Biochemist: What is the target, and where does the binder sit on it?

Structural biologist: It is a putative microplusin from Ixodes ticks. The modelled site is a mostly helical surface together with neighbouring loops.

Biochemist: The target sequence is: MKALLFTMTALLLCYSSVSLDYCELEYPDLHKWAVCVGLHSSVNLRTRILEVGKTLSCRNFLCTFGKFCLEGSPDMVLPVHFTAERIAELVTLWKECNLGN

The starting binder is an antibody Fv: VH: EVQLVESGGGLVQPGGSLRLSCAASGFTFRYSIDNWVRQAPGKGLEWVSYILSRGSFIYYADSVKGRFTISRDNAKNSLYLQMNSLRAEDTAVYYCARDWEKTPDPDEYEYENYWGQGTLVTVSS VL: DIVMTQSPLSLPVTPGEPASISCRSSQSLNLFGLDPMLDWYLQKPGQSPQLLIYLADRRASGVPDRFSGSGSGTDFTLKISRVEAEDVGVYYCMQHLLTYTFGQGTRLEIK

Folding the sequences together gives this model.
């Protein structure tokens, strides 16, 4: 029981340490990431990003994610605005959008 | 004055390899999008690949993916294209092109764009 | 994936007359509030390409004000209000959402 719980906790910590740290990107990289998110995200995620962007007076995804960085770290800010399912999609897109054709 | 100078072109047999270089001078761009674009004789422009200034995002055209590798050395202000498994249809003038974003502010987004003179790659028996 | 279609492919013009070049993309280039990812380039005879217009309607540095761009979504236009002899060459539109695609080119010639 304790060993299984510790293993599950260690796996969750490893998963969360593959962090979505878009705040470490310089703006050219953040720009390309924002485009990639726009191209490959689900309608559900895109719609939510646009809703949050309106509340932040943002005209685009780049502004929205930039203002998230002013609020705090992604680990603290993203749960305020997104469900766990949406955050998991963002983590997937972070990995997929770093390399490509 | 900003200049981009390609080098490394030449004649190579099908299946061979070649490495192109692009040296920049004039001043150093820290935040840039560096491209290779090619033009087959008598044809239009075809984008080949780009790499962002930190090397974090790399994209290729489908026609070269798996055969070509773009890389960058910021300390030398240089861009490279490693071309492997070359085919006759890769015959072209290869240009390097650099887009420099003047500001990180998305509301004041401006580009400067620079191109080299090109280097000829001929793939034939 | 994104196909860029230019029209016309050949454009003979008398000096002093206007010219217009159309570019159509297979999908929208305005993504999620971003400006249209559409640029225009000119390749003069024997020269490397040079940027004329970026983000559909912004003139690049040093480009004369007789060049203007317009459009959004899938339909874009480059206009030259009064063609000069130095404007001869091949004009390309290019989308740059994620990967890049050039149009086929429009050859502008003096008649």
């Amino acid at each position: 029981m304790k060993a299984l719980l510790f293993t599950m906790t260690a796996l969750l910590l490893c998963y969360s340490s593959v962090s979505l740290d878009y705040c470490e990107l310089e703006y050219p990289d953040l720009h390309k990431w924002a485009v990639c998110v726009g191209l490959h995200s689900s309608v559900n995620l895109r719609t939510r990003i646009l809703e949050v962007g309106k509340t932040l007076s943002c005209r685009n995804f780049l502004c929205t994610f930039g203002k998230f960085c002013l609020e705090g770290s992604p680990d603290m800010v993203l749960p305020v605005h997104f469900t766990a399912e949406r955050i998991a999609e963002l983590v997937t897109l972070w990995k997929e959008c770093n390399l490509g054709n | 004055e900003v200049q981009l100078v390609e080098s490394g072109g030449g004649l190579v047999q099908p299946g061979g390899s070649l490495r192109l270089s692009c040296a920049a001078s004039g001043f150093t761009f820290r935040y840039s999008i560096d491209n290779w674009v090619r033009q087959a004789p008598g044809k239009g422009l075809e984008w080949v690949s780009y790499i962002l200034s930190r090397g974090s995002f790399i994209y290729y055209a489908d026609s070269v993916k798996g055969r070509f590798t773009i890389s960058r050395d910021n300390a030398k202000n240089s861009l490279y294209l490693q071309m492997n498994s070359l085919r006759a249809e890769d015959t072209a003038v290869y240009y390097c092109a650099r887009d420099w974003e003047k500001t990180p502010d998305p509301d004041e987004y401006e580009y400067e764009n620079y191109w080299g003179q090109g280097t000829l790659v001929t793939v034939s028996s | 994936d994104i196909v860029m279609t230019q029209s016309p492919l050949s454009l003979p013009v008398t000096p002093g007359e206007p010219a217009s070049i159309s570019c159509r993309s297979s999908q929208s280039l305005n993504l999620f509030g971003l400006d249209p990812m559409l640029d225009w380039y000119l390749q003069k005879p024997g020269q490397s390409p040079q940027l004329l217009i970026y983000l559909a309607d912004r003139r690049a540095s040093g480009v004369p004000d007789r060049f203007s761009g317009s459009g959004s979504g899938t339909d874009f236009t480059l206009k030259i209000s009064r063609v000069e002899a130095e404007d001869v060459g091949v004009y390309y539109c290019m989308q740059h959402l994620l990967t890049y695609t050039f149009g086929q080119g429009t050859r502008l010639e003096i008649k």

I'll call its heavy chain HC and its light chain LC, numbering each sequentially rather than by an antibody scheme. What kind of evidence do we have?

Structural biologist: Every structure and binding effect here is predicted, and none is measured.

Biochemist: What does HC Y59Q do?

Structural biologist: It is predicted to weaken binding relative to the starting design. The edit replaces an aromatic ring in CDR-H2 with a flexible amide. Neither version can be placed reliably on the target, so there are no contacts to explain the difference. Tyrosine stays.

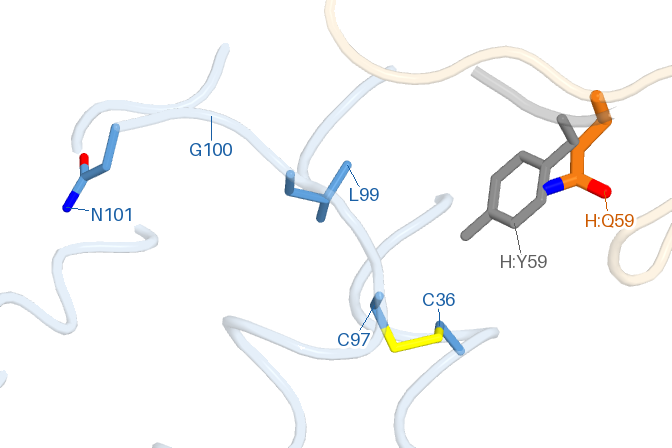
HC Y59Q is shown with the old side chain in gray, the new one in orange and target residues, including Cys97, Gly100 and Asn101, in blue. The close-ups each come from a single predicted structure, whose polar contacts are dashed; a bond that most other predictions lack is treated as absent in the text.

Biochemist: What about HC L52G/R54S, in the same loop?

Structural biologist: This variant is predicted to bind more tightly and becomes the best design so far. Where the start has no dependable placement, HC Gly52 now grazes target Asp29, and the backbone of HC Ser54 hydrogen-bonds to that aspartate. Removing two bulky side chains may let the loop approach closely enough to use its backbone, though neither edit can be credited alone.

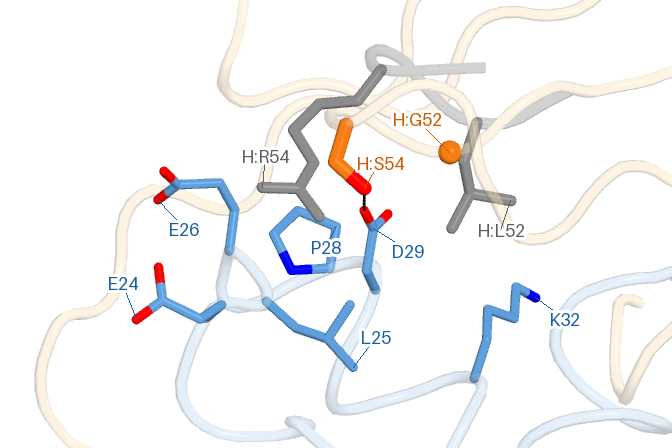
HC L52G/R54S is shown near target Glu26, Pro28, Asp29 and Lys32.

Biochemist: How does HC P106D fare on that background?

Structural biologist: It is predicted to strengthen binding and is carried forward. In CDR-H3, HC Pro106 only brushes target Tyr27 and Cys63, and the aspartate has no lasting contact with the target. HC Ser53 also loses its packing against target Glu26, as does HC Tyr109 against target His31. The contacts don't explain the gain, although replacing proline could give the loop useful freedom.

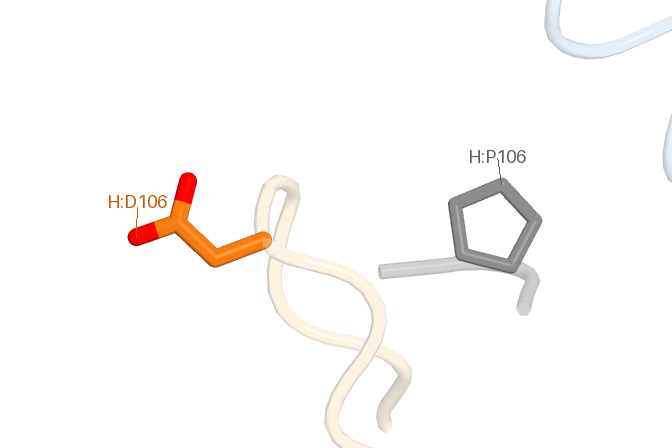
HC P106D is shown with the old binder laid onto the new pose and no target residue near enough to draw.

Biochemist: And HC Y31D/F57M?

Structural biologist: That is a poorer predicted binder, so neither edit is kept. In CDR-H1, HC Tyr31 rests against target Glu26, whereas aspartate touches target Pro28 and puts a negative charge near that glutamate. In CDR-H2, HC Phe57 nestles among target Leu25, Asp29, Lys32, Trp33, Cys97 and Asn98, sharing a backbone hydrogen bond with the last. Methionine loses that bond and the contacts with Leu25 and Cys97.

Elsewhere, HC Ser53 and Pro104 gain packing, but HC Ser56 loses its hydrogen bond to target Asn98 and HC Glu101 its packing on target His31. Charge repulsion, a less well filled site or both could be responsible.

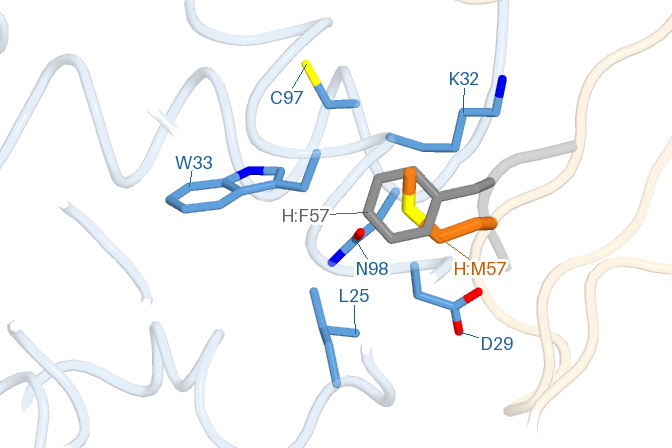
HC F57M is shown among target Leu25, Asp29, Lys32, Trp33, Cys97 and Asn98.

Biochemist: What happens with HC E101K/LC L97P?

Structural biologist: It is predicted to bind much more weakly and is dropped. Beforehand, HC Glu101 in CDR-H3 lies against target Tyr27 and His31 and hydrogen-bonds to the histidine, while LC Leu97 in CDR-L3 touches target Val35. The variant has no trustworthy pose. Reversing the charge may spoil the histidine interaction, and proline may distort CDR-L3, but the two effects can't be separated.

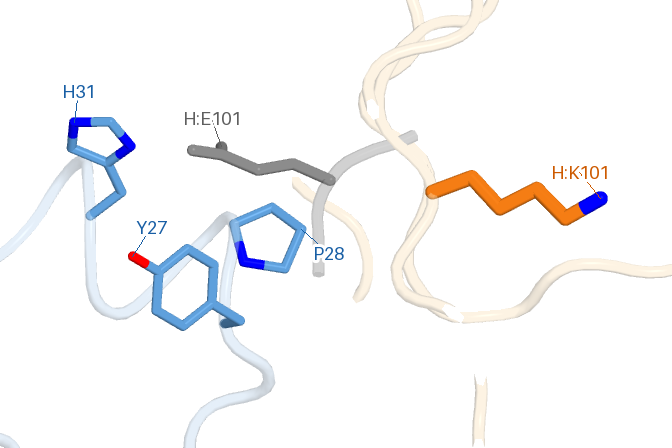
HC E101K is shown beside target Tyr27, Pro28 and His31, with the variant laid onto the earlier design's pose.

Biochemist: What about HC S53N?

Structural biologist: It is predicted to diminish binding sharply, so serine stays. HC Ser53 in CDR-H2 hydrogen-bonds to target Asp29 through both backbone and side chain. Asparagine keeps only the backbone bond and leans on target Glu26. The salt bridge from HC Arg30 to that glutamate disappears, along with the backbone bond between HC Phe57 and target Asn98. New packing, by HC Ile33 on target Lys32 and HC Pro104 on target Tyr27, doesn't compensate. A short hydroxyl seems to fit here, where a longer amide may displace the loop.

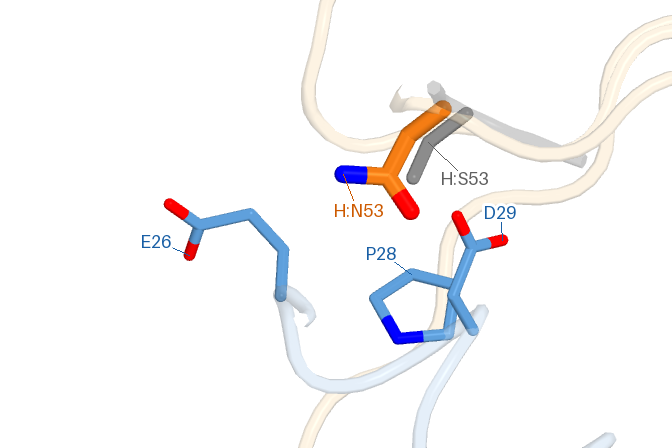
HC S53N is shown with target Glu26, Pro28 and Asp29.

Biochemist: How does HC T103K/LC L97Q compare?

Structural biologist: It is a better predicted binder, and both edits join the best design so far. HC Lys103 in CDR-H3 lies against target Tyr27, as threonine does. At LC position 97, leucine's contact with target Val35 gives way to a hydrogen bond from glutamine's backbone to target Lys32. HC Ser53 also gains packing on target Glu26, and HC Pro104 on target Tyr27. The loops may be seating better, though which edit matters more is unresolved.

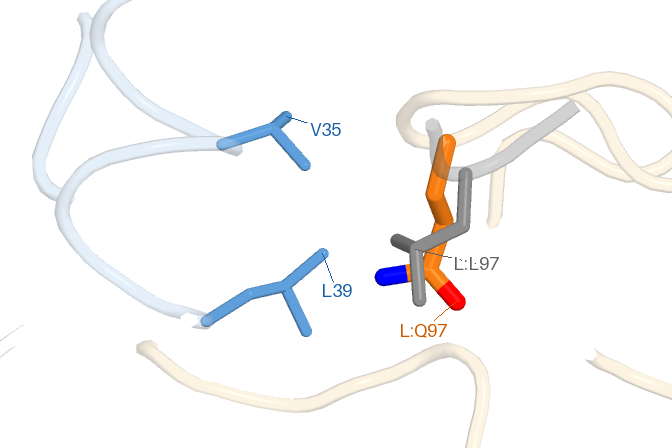
LC L97Q is shown beside target Val35 and Leu39.

Biochemist: What does HC R30S do?

Structural biologist: Predicted binding is about the same, and the edit isn't adopted. HC Arg30 in CDR-H1 forms a salt bridge with target Glu26, which serine scarcely reaches. The bridge may be worth little, as is common when water competes for both charges.

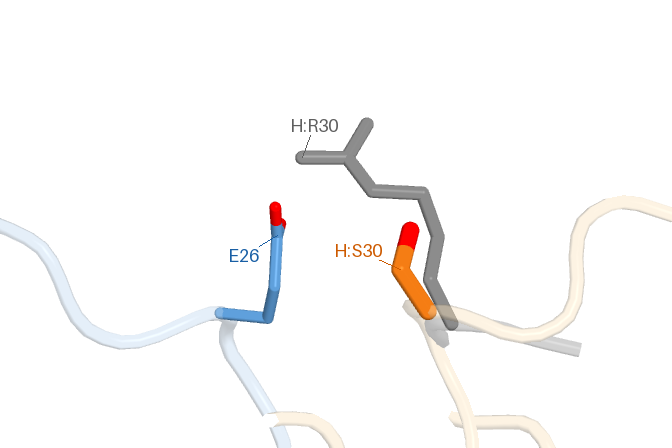
HC R30S is shown with target Glu26.

Biochemist: And LC D35Y?

Structural biologist: That variant is predicted to bind more weakly, so aspartate remains. LC Asp35 in CDR-L1 has no persistent target contact in the best design so far. Tyrosine reaches target His31 and Leu62, while HC Ser53 loses its packing on target Glu26. These contacts don't clearly explain the result, but accommodating the ring may cost more than it returns.

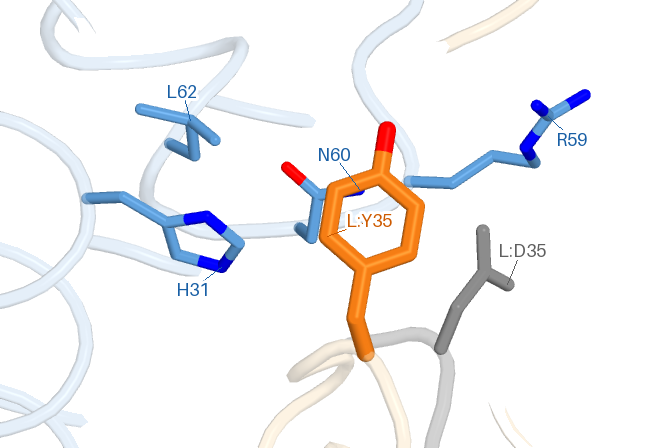
LC D35Y is shown near target His31, Arg59, Asn60 and Leu62.

Biochemist: What about HC R30M?

Structural biologist: It leaves predicted binding essentially unchanged, and arginine stays. Methionine gives up the salt bridge to target Glu26 and finds no stable contact in its place. Together with the serine variant, this suggests that the bridge is dispensable.

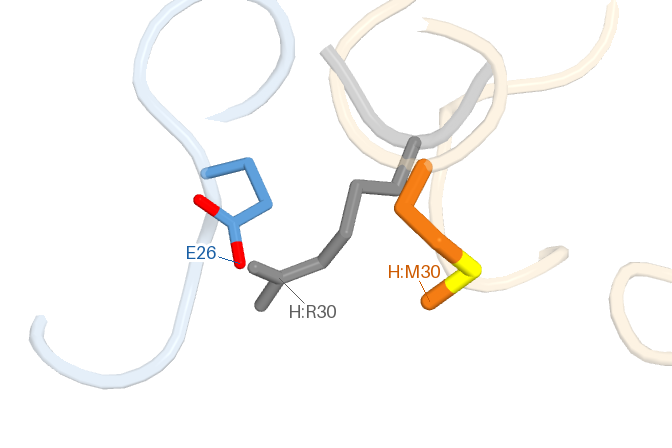
HC R30M is shown with target Glu26.

Biochemist: How does LC L98E fare?

Structural biologist: It is a far poorer predicted binder and is set aside. LC Leu98 in CDR-L3 sits against target Cys36 and Leu39, a hydrophobic patch on a helix. With glutamate, the binder's placement becomes uncertain. Burying a carboxylate against nonpolar side chains is costly, which is the likely reason.

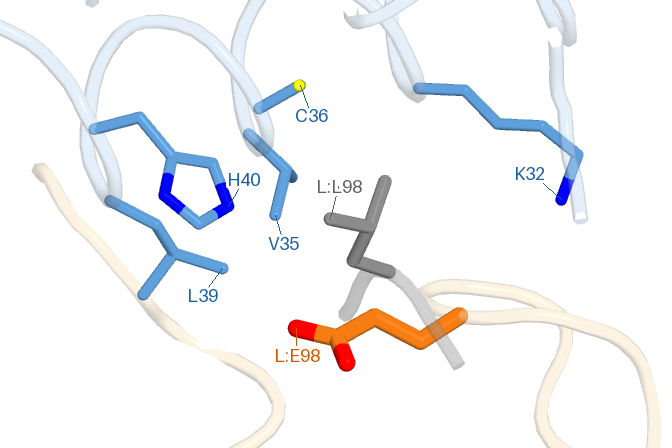
LC L98E is shown with target Lys32, Val35, Cys36, Leu39 and His40.

Biochemist: What happens with HC F57W/LC F32L?

Structural biologist: The pair is predicted to weaken binding and isn't kept. Tryptophan at HC position 57 still touches target Asp29, Trp33, Cys97 and Asn98, but loses Leu25, Lys32 and the backbone bond to Asn98. In CDR-L1, LC Phe32 meets target Gly38, Leu39 and Arg46, whereas leucine meets target Val35 and Gly38. Methionine and tryptophan both lose the same backbone bond, suggesting that phenylalanine's shape suits HC position 57, although each comes with a second edit.

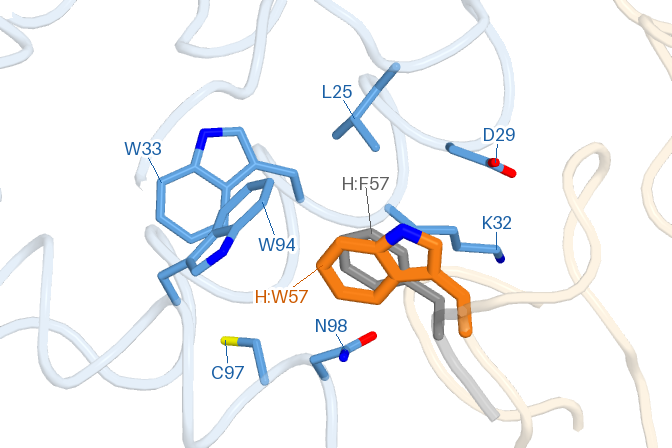
HC F57W is shown among target Leu25, Asp29, Lys32, Trp33, Trp94, Cys97 and Asn98.

Biochemist: And HC S32F/I33L?

Structural biologist: This variant is predicted to bind more weakly, leaving the best design so far as it is. In CDR-H1, HC Ser32 skims target Pro28, while phenylalanine finds no regular partner. HC Leu33 touches that proline just as isoleucine does. HC Tyr50 and LC Gly33 gain hydrogen bonds, and LC Leu98 gains packing. However, HC Ser53 loses contact with target Glu26, and HC Ser54 and Ser56 lose hydrogen bonds to target Asp29 and Asn98, respectively. The edits may be unsettling neighbouring CDR-H2.

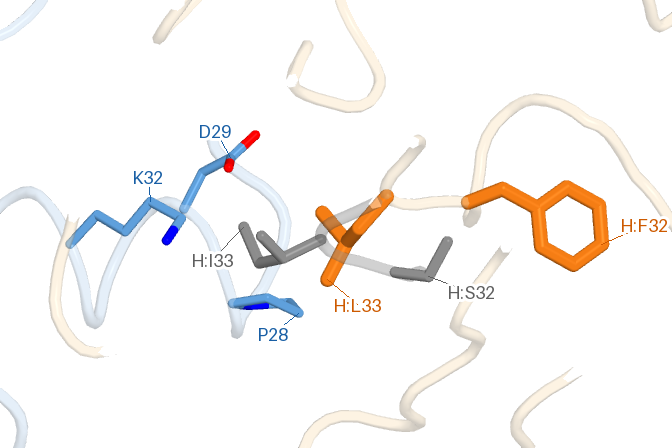
HC S32F/I33L is shown near target Pro28, Asp29 and Lys32.

Biochemist: What about HC Y31S/LC H96K?

Structural biologist: It is predicted to boost binding, and both edits are carried forward. Locally, contact shrinks. HC Tyr31 rests on target Glu26, but serine only grazes target Pro28. LC His96 in CDR-L3 makes a backbone hydrogen bond to target Lys32, which lysine merely brushes. The gains are at target Asn101, the chain's last residue, where HC Ile58 and Tyr60 add hydrogen bonds through their backbones and HC Tyr59 adds packing. One or both edits may let the Fv settle toward that terminus.

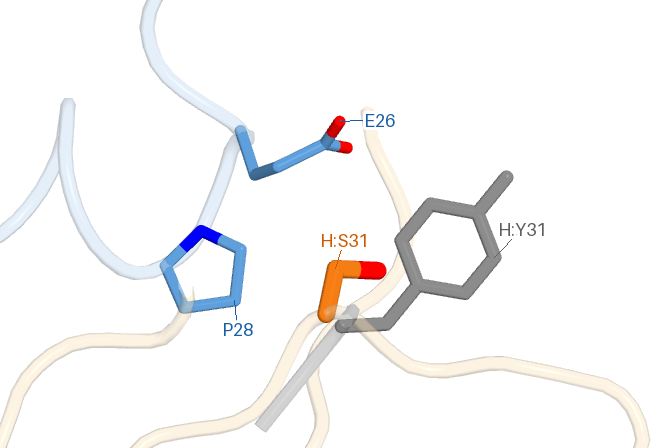
HC Y31S is shown beside target Glu26 and Pro28.

Biochemist: How does LC M37V/Y100R compare?

Structural biologist: It is predicted to bind far more weakly, and neither edit is retained. LC Met37 in CDR-L1 lies against target His31, which the shorter valine hardly reaches. LC Tyr100 in CDR-L3 both flanks target Lys32 and hydrogen-bonds to it, while arginine places a positive charge beside that lysine. Repulsion is a plausible cause, though the lost methionine packing may contribute.

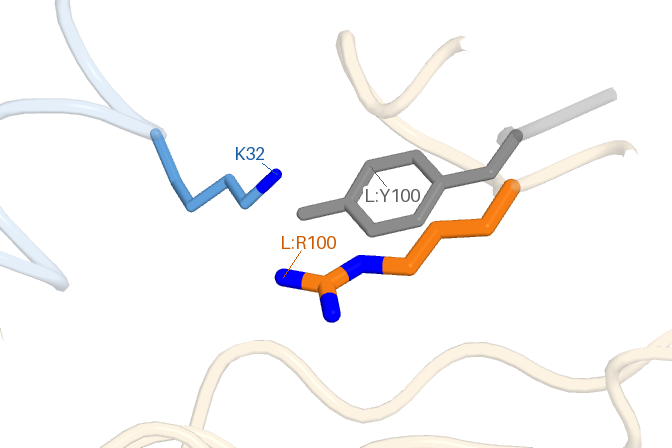
LC Y100R is shown with target Lys32.

Biochemist: Which design is best overall?

Structural biologist: The one carrying HC Y31S/L52G/R54S/T103K/P106D and LC H96K/L97Q. It is predicted to bind far more tightly than the start, with a confidently modelled interface.

Its sequence is: VH: EVQLVESGGGLVQPGGSLRLSCAASGFTFRSSIDNWVRQAPGKGLEWVSYIGSSGSFIYYADSVKGRFTISRDNAKNSLYLQMNSLRAEDTAVYYCARDWEKKPDDDEYEYENYWGQGTLVTVSS VL: DIVMTQSPLSLPVTPGEPASISCRSSQSLNLFGLDPMLDWYLQKPGQSPQLLIYLADRRASGVPDRFSGSGSGTDFTLKISRVEAEDVGVYYCMQKQLTYTFGQGTRLEIK

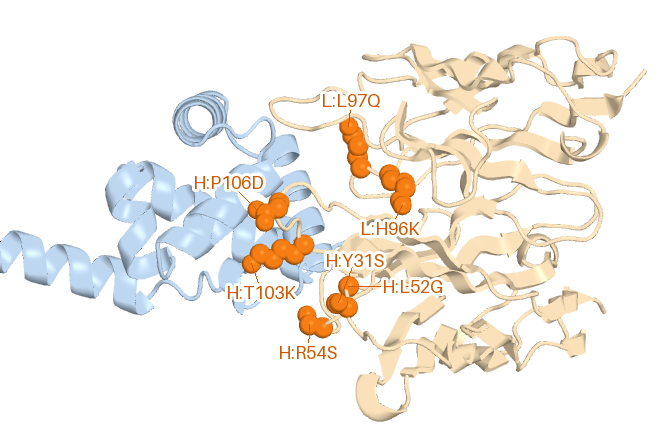
The whole final complex is shown with the target in pale blue, the binder in pale orange and the side chains that differ from the start as orange spheres.

Biochemist: So what does this target want from a binder?

Structural biologist: The predictions favor small residues where CDR-H2 meets target Asp29, with HC Gly52 beside the hydrogen-bonding serines at 53 and 54. They favor phenylalanine at HC 57, against target Leu25, Trp33 and Cys97. Nearby, HC Ser56 bonds to target Asn98, and HC Ile58 through Tyr60 hold target Asn101.

Along the target helix, the favored design sets HC Glu101 and LC Met37 against His31, HC Lys103 and Pro104 against Tyr27, and LC Tyr100 and the LC Gln97 backbone against Lys32. The target's Val35, Cys36 and Leu39 patch is covered by nonpolar side chains, notably LC Leu98, with help from LC Leu31 and Leu34.

Single edits argue against a negative charge at LC 98, asparagine at HC 53, tyrosine at LC 35 and glutamine at HC 59, while HC 30 appears tolerant. Paired edits suggest, less directly, avoiding like charges beside target Glu26 or Lys32, a charge reversal at HC 101, proline at LC 97 and extra bulk at HC 32. Overall, the predictions favor closely seated loops and well-matched chemistry over simply adding contacts.